The target was UPF0102 protein H0T91_12725 from Actinomycetes.

Target sequence: MADGGTGRVGRGADGYVPGPHRPGRQEVGALGEDLAVAELEQQGMEILARNWRCKMGEIDIVALEAAGERRTLVFCEVKCRTGLAFGLPLESITHAKLRKLRHLAAHWLVTQQVHAQDIRLDAIGVVMLPGEPPALTHVRGIG

Starting nanobody, numbered sequentially along the chain: DVQLVESGGGLVQPGGSLRLSCAASESISGFIHMAWYRQGPGEQRELVAVIFDDGPTYYADSVKGRFTISRDNAKNMVYLLMSNLRPEDTAVYYCNRLNRGPWGQGTQVTVSS

Predicted structure:
Amino acid sequence: MADGGTGRVGRGADGYVPGPHRPGRQEVGALGEDLAVAELEQQGMEILARNWRCKMGEIDIVALEAAGERRTLVFCEVKCRTGLAFGLPLESITHAKLRKLRHLAAHWLVTQQVHAQDIRLDAIGVVMLPGEPPALTHVRGIG
Amino acid sequence: DVQLVESGGGLVQPGGSLRLSCAASESISGFIHMAWYRQGPGEQRELVAVIFDDGPTYYADSVKGRFTISRDNAKNMVYLLMSNLRPEDTAVYYCNRLNRGPWGQGTQVTVSS
Repeated sequence: MADGGTGRVGRGADGYVPGPHRPGRQEVGALGEDLAVAELEQQGMEILARNWRCKMGEIDIVALEAAGERRTLVFCEVKCRTGLAFGLPLESITHAKLRKLRHLAAHWLVTQQVHAQDIRLDAIGVVMLPGEPPALTHVRGIG
Repeated sequence: DVQLVESGGGLVQPGGSLRLSCAASESISGFIHMAWYRQGPGEQRELVAVIFDDGPTYYADSVKGRFTISRDNAKNMVYLLMSNLRPEDTAVYYCNRLNRGPWGQGTQVTVSS
């Protein structure tokens, strides 16, 4: 219920159904990120940053996971799809993208200096099929 | 487990320079990143510099422009060249990967007049 639940859900003929009127890539990405944030929070993580940008690119989510006395900084990539024609969302995370995320994480760490015992790169895939609840897959430790 | 041994610390005057070395017990050519940390008296360990296996480097703002991290995969060594040292750089310096792992004993750097 994070967005206040206003009546902006225009399900009309050009909403989430297959056809010429689909949500744009940016809108799909924003919805997927909101779902990913909610999933991480439900797991007990604290969200430290969203869409953190620097000259090299962007980190979708930075979160802090505490398990007992152990604190882990989690750098999370979010991939969202409205169908499975091109495979599962997480299949699109390439070696090059993973490497870029490592560089972004290093940059974040040297600038923010948040203390944790561990660092982990995660990914969340979101599949949004028409007429179904969103399906999320959280892969802990992608590289 | 990879053992990392830091050396090259010492007492130096403000404005001086030191070169720290980190010797690894195994090949580092497969390590995607190596880093230097430091811990001052009563402080938490601070990430100082990171170097990736493909060359890019990242520095904390407190040392940017004064410190240079480098690595020599053939010799299994990581270095930290420190110049224009200040009293606030006084700390035990540690070498490690960004992942948590065993910490070595570190090497003490003391900057005082």

All structures and effects on binding described here, however plausible, were computed rather than measured.

The first candidate carried three replacements in the binder: G to R at position 30 in CDR1, F to M at position 52 in CDR2 and N to L at position 99 in CDR3. It came out ahead of the starting design in the prediction and became the incumbent. Binder L99 lay against target A116, Q117 and D118, whereas asparagine had only grazed target I119. Binder M52 kept phenylalanine's contacts with target R102 and H103 but not A106, and neither residue at position 30 engaged the target steadily. Elsewhere, binder H33 gained a hydrogen bond to the target R102 backbone, while binder R100 let go of target Q117. Leucine's broader packing may have helped, although the replacements were not tested separately.

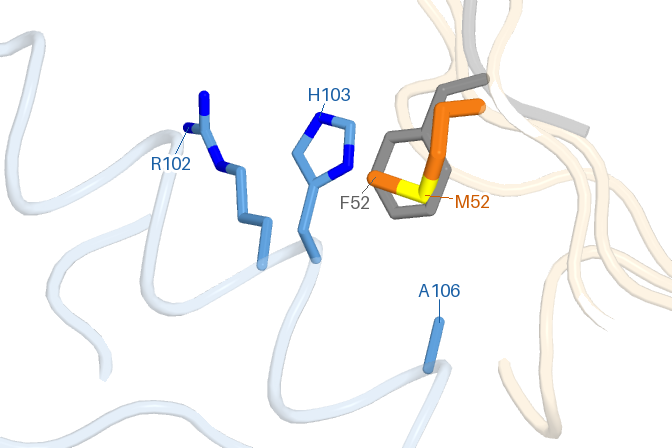
F to M at binder position 52 near target R102, H103 and A106, with the old side chain gray, the new one orange and the target's residues blue. Here and below, any dashes link polar atoms that lie close in one sampled model; the text counts only contacts that most of the models share.

Replacing Y with Q at position 58 in CDR2 put the next candidate behind in the prediction. Tyrosine had covered target M56, H103, A106, H107 and V110 and hydrogen-bonded to H103. Glutamine kept that bond and added one to H107, but no longer reached M56. The extra polar contact apparently could not make up for the broad packing surface of an aromatic ring.

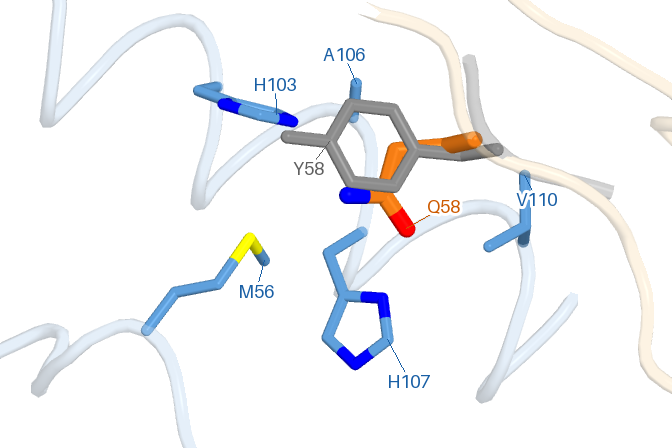
Y to Q at binder position 58, with target M56, H103, A106, H107 and V110.

A candidate combining H to R at position 33, D to I at position 53 and L to I at position 98 came out far behind in the prediction. In the incumbent, binder H33 bonded to the target R102 backbone, binder L98 packed against target L109 and I119, and binder D53 had no stable partner. The candidate could not be placed on the target with confidence. Repulsion between the new arginine and target R102 was one possible, untested cause.

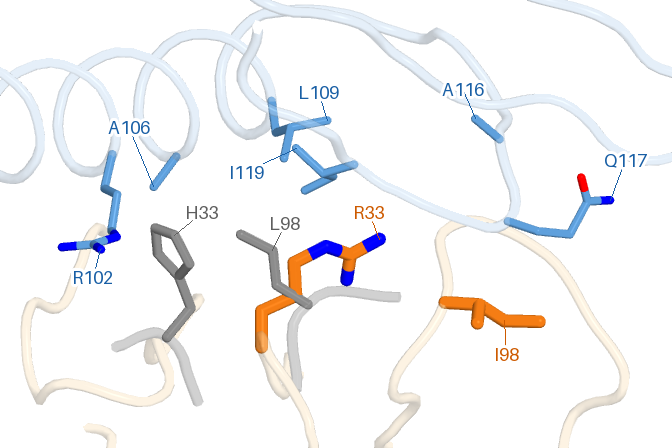
H to R at binder position 33 and L to I at 98, with target R102, A106, L109, A116, Q117 and I119.

With H to Q at position 33 and M to S at position 52, the design fell behind in the prediction. Glutamine preserved the hydrogen bond to the target R102 backbone and also packed against that residue. Serine traded methionine's packing on target R102 and H103 for a hydrogen bond to H103. In CDR3, binder L98 gained target A106, and binder L99 left target A116 and Q117 for I119. The smaller side chain at 52 seemed the likelier cost, since it covered less of the target helix.

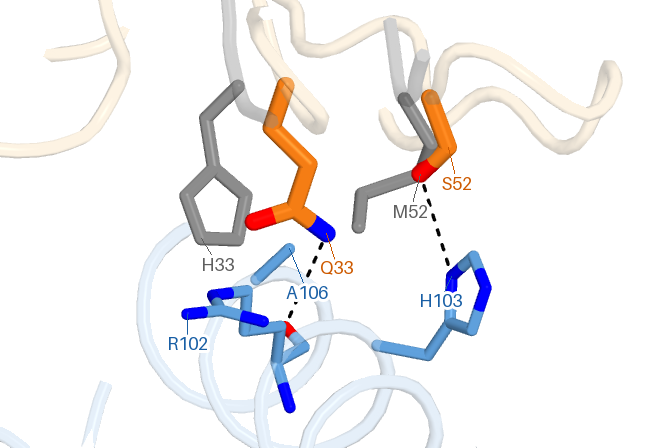
H to Q at binder position 33 and M to S at 52, beside target R102, H103 and A106.

The single replacement of L with P at position 99 came out far behind in the prediction. Leucine had spanned target A116, Q117 and D118, but proline touched only D118. Binder L98 also lost target L109, and binder V50 shifted from target A106 to V110. Although binder R100 gained a backbone hydrogen bond with target Q117, proline's short, rigid ring probably both reduced packing and disturbed the loop.

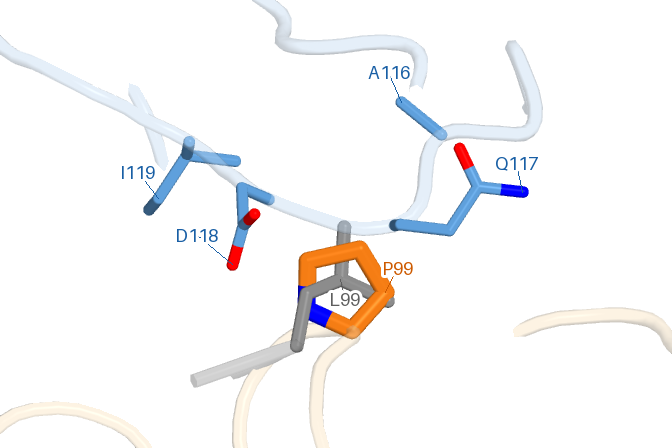
L to P at binder position 99, with target A116, Q117, D118 and I119.

Next came I to F at position 32 and Y to F at position 59. This candidate came out ahead in the prediction, and both replacements were carried forward. Position 32 packed against target R102 before and after, while position 59 still only brushed target V110. An aromatic ring can stack against arginine, which might have favored F32, but the unchanged contacts did not explain the gain or assign it to either replacement.

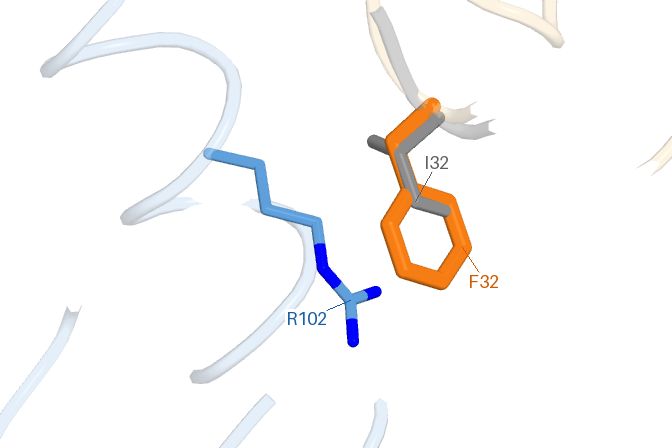
I to F at binder position 32, next to target R102.

Changing Y to K at position 58 left the design far behind in the prediction. The binder adopted a different pose, in which lysine lay against target V110 and H115 and hydrogen-bonded to the backbone of target Q112 and V114. Of tyrosine's partners, only V110 remained. A flexible, positively charged chain was presumably a poor substitute for a ring beside the basic residues of this helix.

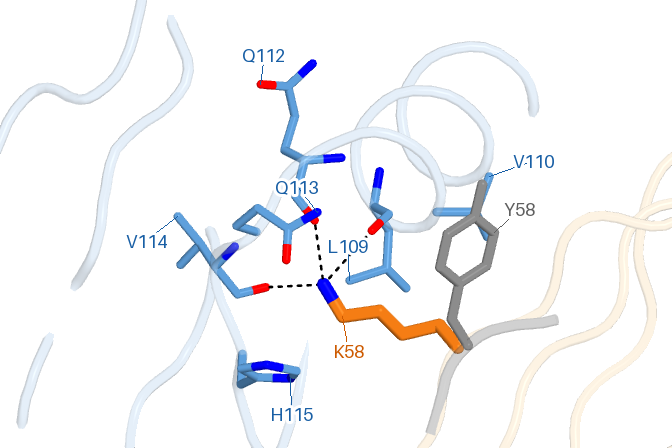
Y to K at binder position 58, with the old binder superposed on the new pose and target L109, V110 and Q112 to H115 drawn.

The pairing of D to S at position 54 with R to S at position 100 came out behind in the prediction. In the incumbent, binder D54 formed a salt bridge with target R99 and a hydrogen bond with target H103. Binder R100 formed a salt bridge with target D118, packed against target I119 and bonded to its backbone. The pose changed, and neither serine made a lasting contact. Losing complementary charges was a plausible cause, though the share of each replacement was unknown.

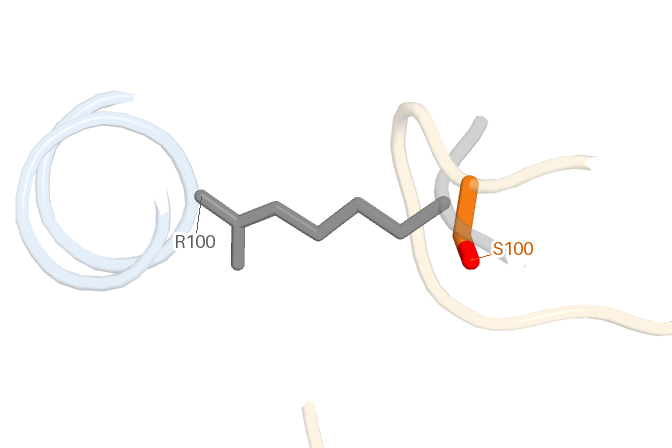
R to S at binder position 100, with the old binder superposed on the new pose and no target residue near enough to draw.

Replacing P with I at position 56 in CDR2 moved the design ahead in the prediction, making this candidate the incumbent. Both residues packed against target H103, so no new partner accounted for the gain. Isoleucine may have fitted the histidine ring more closely, or removing proline may have relaxed the loop.

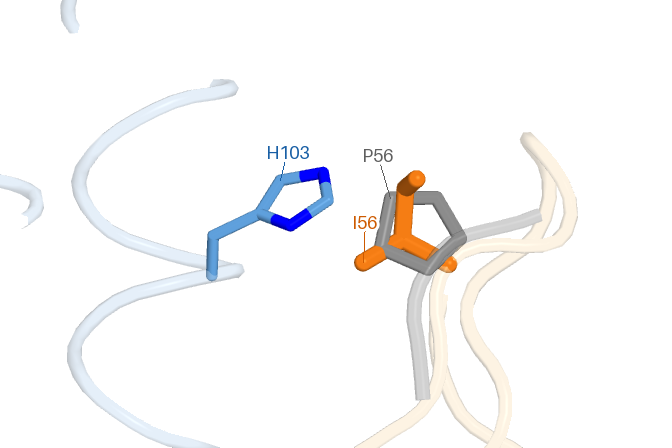
P to I at binder position 56, beside target H103.

A candidate with T to S at position 57 and R to K at position 100 came out about level in the prediction, and the incumbent was retained. Neither residue at 57 held a contact with the target. In this incumbent's model, binder R100 only packed against target I119, whereas lysine formed a salt bridge with target D118 and a hydrogen bond to the I119 backbone. These polar contacts brought no evident advantage.

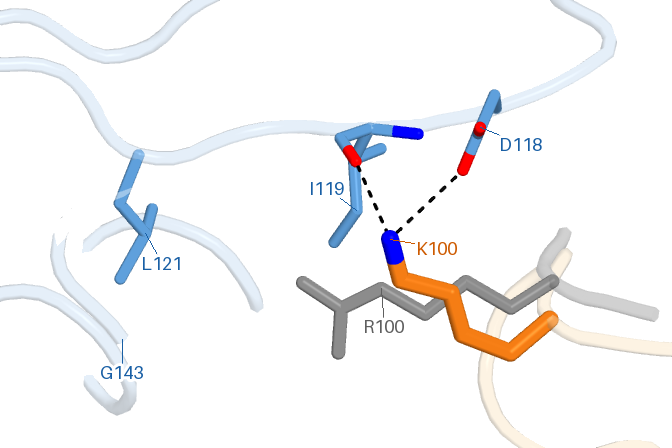
R to K at binder position 100, with target D118, I119, L121 and G143.

Together, M to L at position 52 and D to Y at position 53 came out far behind in the prediction. Methionine had rested on target R102 and H103, and aspartate now formed a salt bridge with target R99 in the incumbent. The candidate bound in another modelled pose, with leucine against target A106 and V110 and tyrosine against target H103. Loss of the charge pair may have let CDR2 slip along the helix, but leucine could also have contributed.

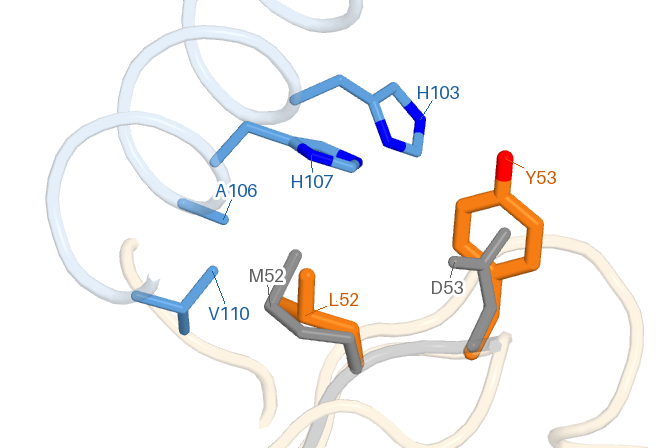
M to L at binder position 52 and D to Y at 53, with the old binder superposed on the new pose and target H103, A106, H107 and V110 drawn.

Introducing Y to H at position 58 and L to V at position 99 put the design far behind in the prediction. Histidine kept the hydrogen bond to target H103 and most of tyrosine's packing, but lost target H107. Valine retained target A116 and D118 and added L109, Q117 and I119. Binder L98 gained target A106, while binder R100 lost target I119. The contacts did little to explain so large a setback, although both smaller side chains may have fitted less snugly.

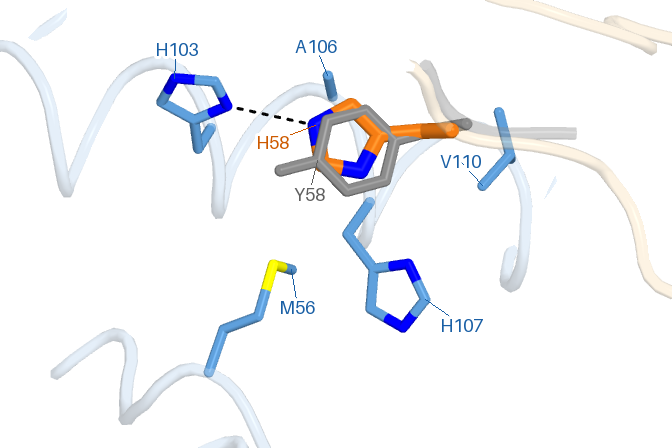
Y to H at binder position 58, with target M56, H103, A106, H107 and V110.

On its own, R to K at position 100 came out roughly even with the incumbent in the prediction and was not adopted. Lysine again exchanged arginine's packing on target I119 for a bond to its backbone and a salt bridge with target D118. Either long, positively charged side chain appeared to suit this part of the target strand.

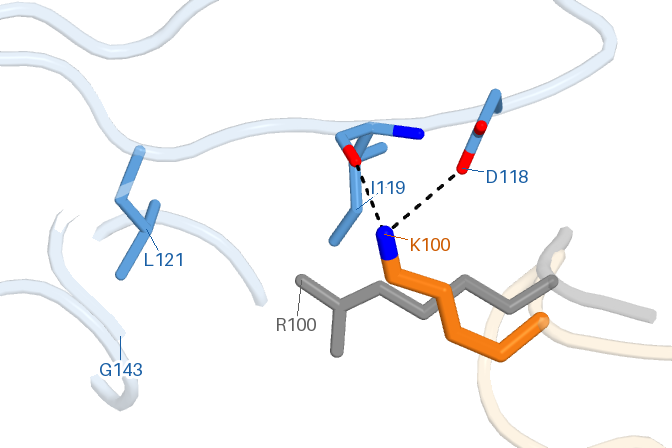
R to K at binder position 100, near target D118, I119, L121 and G143.

The candidate bearing F to M at position 32 and D to Y at position 53 fell far behind in the prediction. Methionine did not maintain phenylalanine's packing on target R102, and tyrosine merely grazed target R99 and R102 in place of the salt bridge to R99. Binder H33 also lost target R102, and binder V50 lost target A106. New packing by binder M52 on target A106, and by binder L99 on target L109 and I119, apparently did not offset the looser hold on the two arginines.

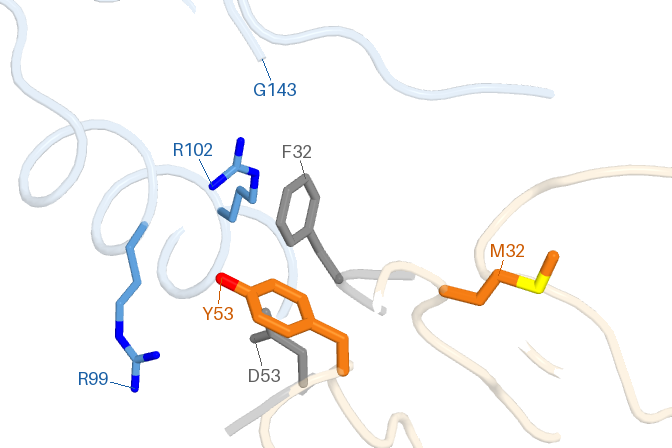
D to Y at binder position 53 and F to M at 32, with target R99, R102 and G143.

With H to Q at position 33 and T to S at position 57, the design came out about level in the prediction, so the incumbent stayed. Glutamine kept the hydrogen bond to the target R102 backbone without histidine's packing there, position 57 still had no regular partner, and binder D54 gained packing on target R99. This tolerance of glutamine suggested that serine at 52 had been the main cost in the earlier pairing.

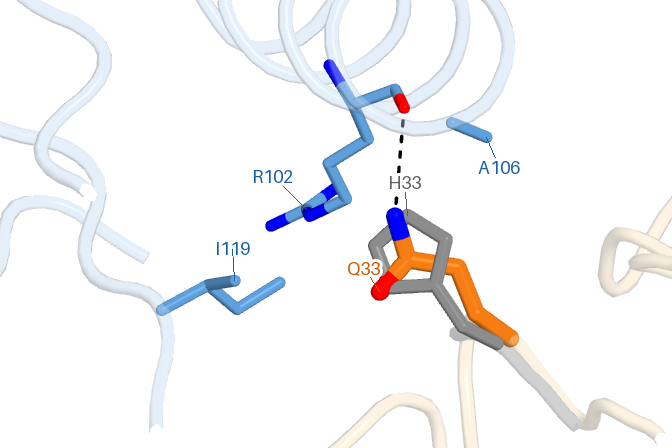
H to Q at binder position 33, with target R102, A106 and I119.

Three CDR2 replacements, I to R at position 56, Y to H at position 58 and F to Y at position 59, came out far behind in the prediction. No reliable pose emerged. In the incumbent, binder I56 and Y58 had both packed against target H103, with Y58 extending along the helix and F59 just reaching target V110. Adding positive charge near a basic surface while shrinking the ring at 58 may have undermined this patch.

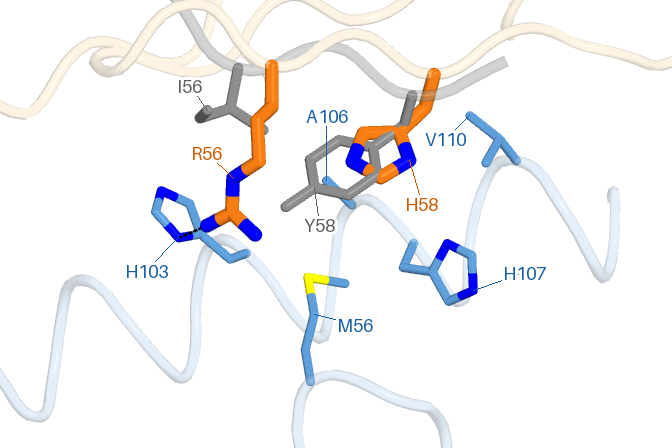
Y to H at binder position 58 and I to R at 56, with target M56, H103, A106, H107 and V110.

In CDR3, L to I at position 98, L to W at position 99 and R to F at position 100 together left the design far behind in the prediction. Isoleucine kept the contacts with target L109 and I119. Tryptophan lay against target I119 instead of A116 and D118, and phenylalanine left I119 and only skimmed target A116 and Q117. Binder H33 lost target R102, and binder M52 replaced V50 against target A106. The bulky rings may have unsettled the wider interface, besides removing the positive charge near target D118.

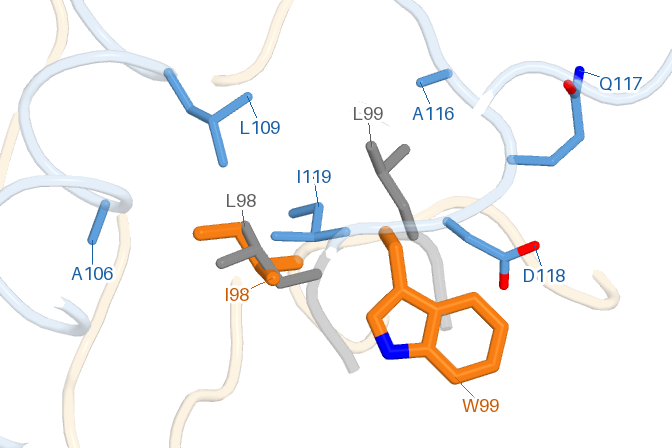
L to W at binder position 99 and L to I at 98, with target A106, L109 and A116 to I119.

Combining Y to R at position 58 with R to W at position 100 also came out far behind in the prediction. The candidate had no dependable pose to compare with the incumbent, in which binder Y58 lay along the helix and binder R100 against target I119. The result resembled that of lysine at 58, although tryptophan's contribution could not be separated.

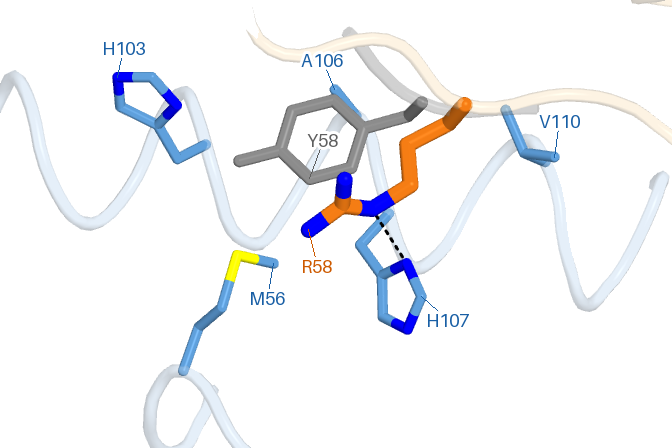
Y to R at binder position 58, with target M56, H103, A106, H107 and V110.

The best design overall was the incumbent established by P to I at position 56, which also carried binder R30, F32, M52, F59 and L99. It came out far ahead of the starting design in the prediction, with a confidently modelled interface.

Final sequence: DVQLVESGGGLVQPGGSLRLSCAASESISRFFHMAWYRQGPGEQRELVAVIMDDGITYFADSVKGRFTISRDNAKNMVYLLMSNLRPEDTAVYYCNRLLRGPWGQGTQVTVSS

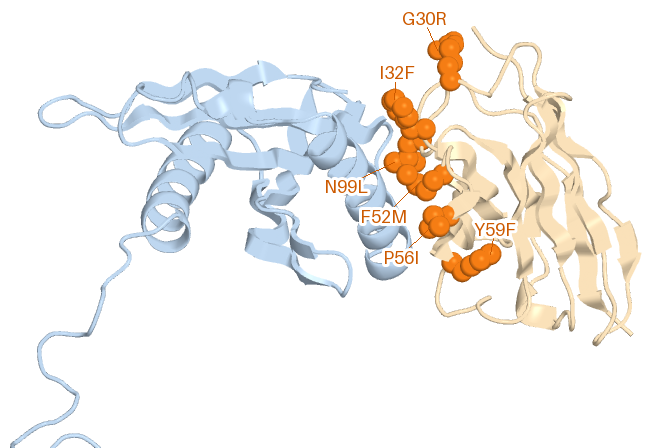
The final complex, with the target pale blue, the binder pale orange and side chains differing from the start as orange spheres.

The predictions favored a binder that covered the target helix from R99 to V110 and the neighboring stretch from Q113 to I119. The clearest preference was for tyrosine at binder position 58, which spanned target M56, H103, A106, H107 and V110 while hydrogen-bonding to H103. Around it, the favored design placed isoleucine at 56 and methionine at 52 against target H103, and phenylalanine at 32 against target R102. Histidine or glutamine at 33 bonded to the R102 backbone, and aspartates at 53 and 54 complemented target R99. Apart from position 56, these preferences rested on combined replacements.

In CDR3, the predictions favored leucines at 98 and 99, the former against target L109 and I119 and the latter against A116 and D118, followed by arginine or lysine at 100. Binder Q44 met target H115, binder L47 met L109, V110 and Q113, and binder V50 met A106, but these positions were never varied. The predictions argued against glutamine or lysine at 58 and proline at 99. Less directly, they disfavored removing the CDR2 aspartates, shrinking position 52, adding arginines beside the basic helix and placing large aromatic rings at 99 and 100.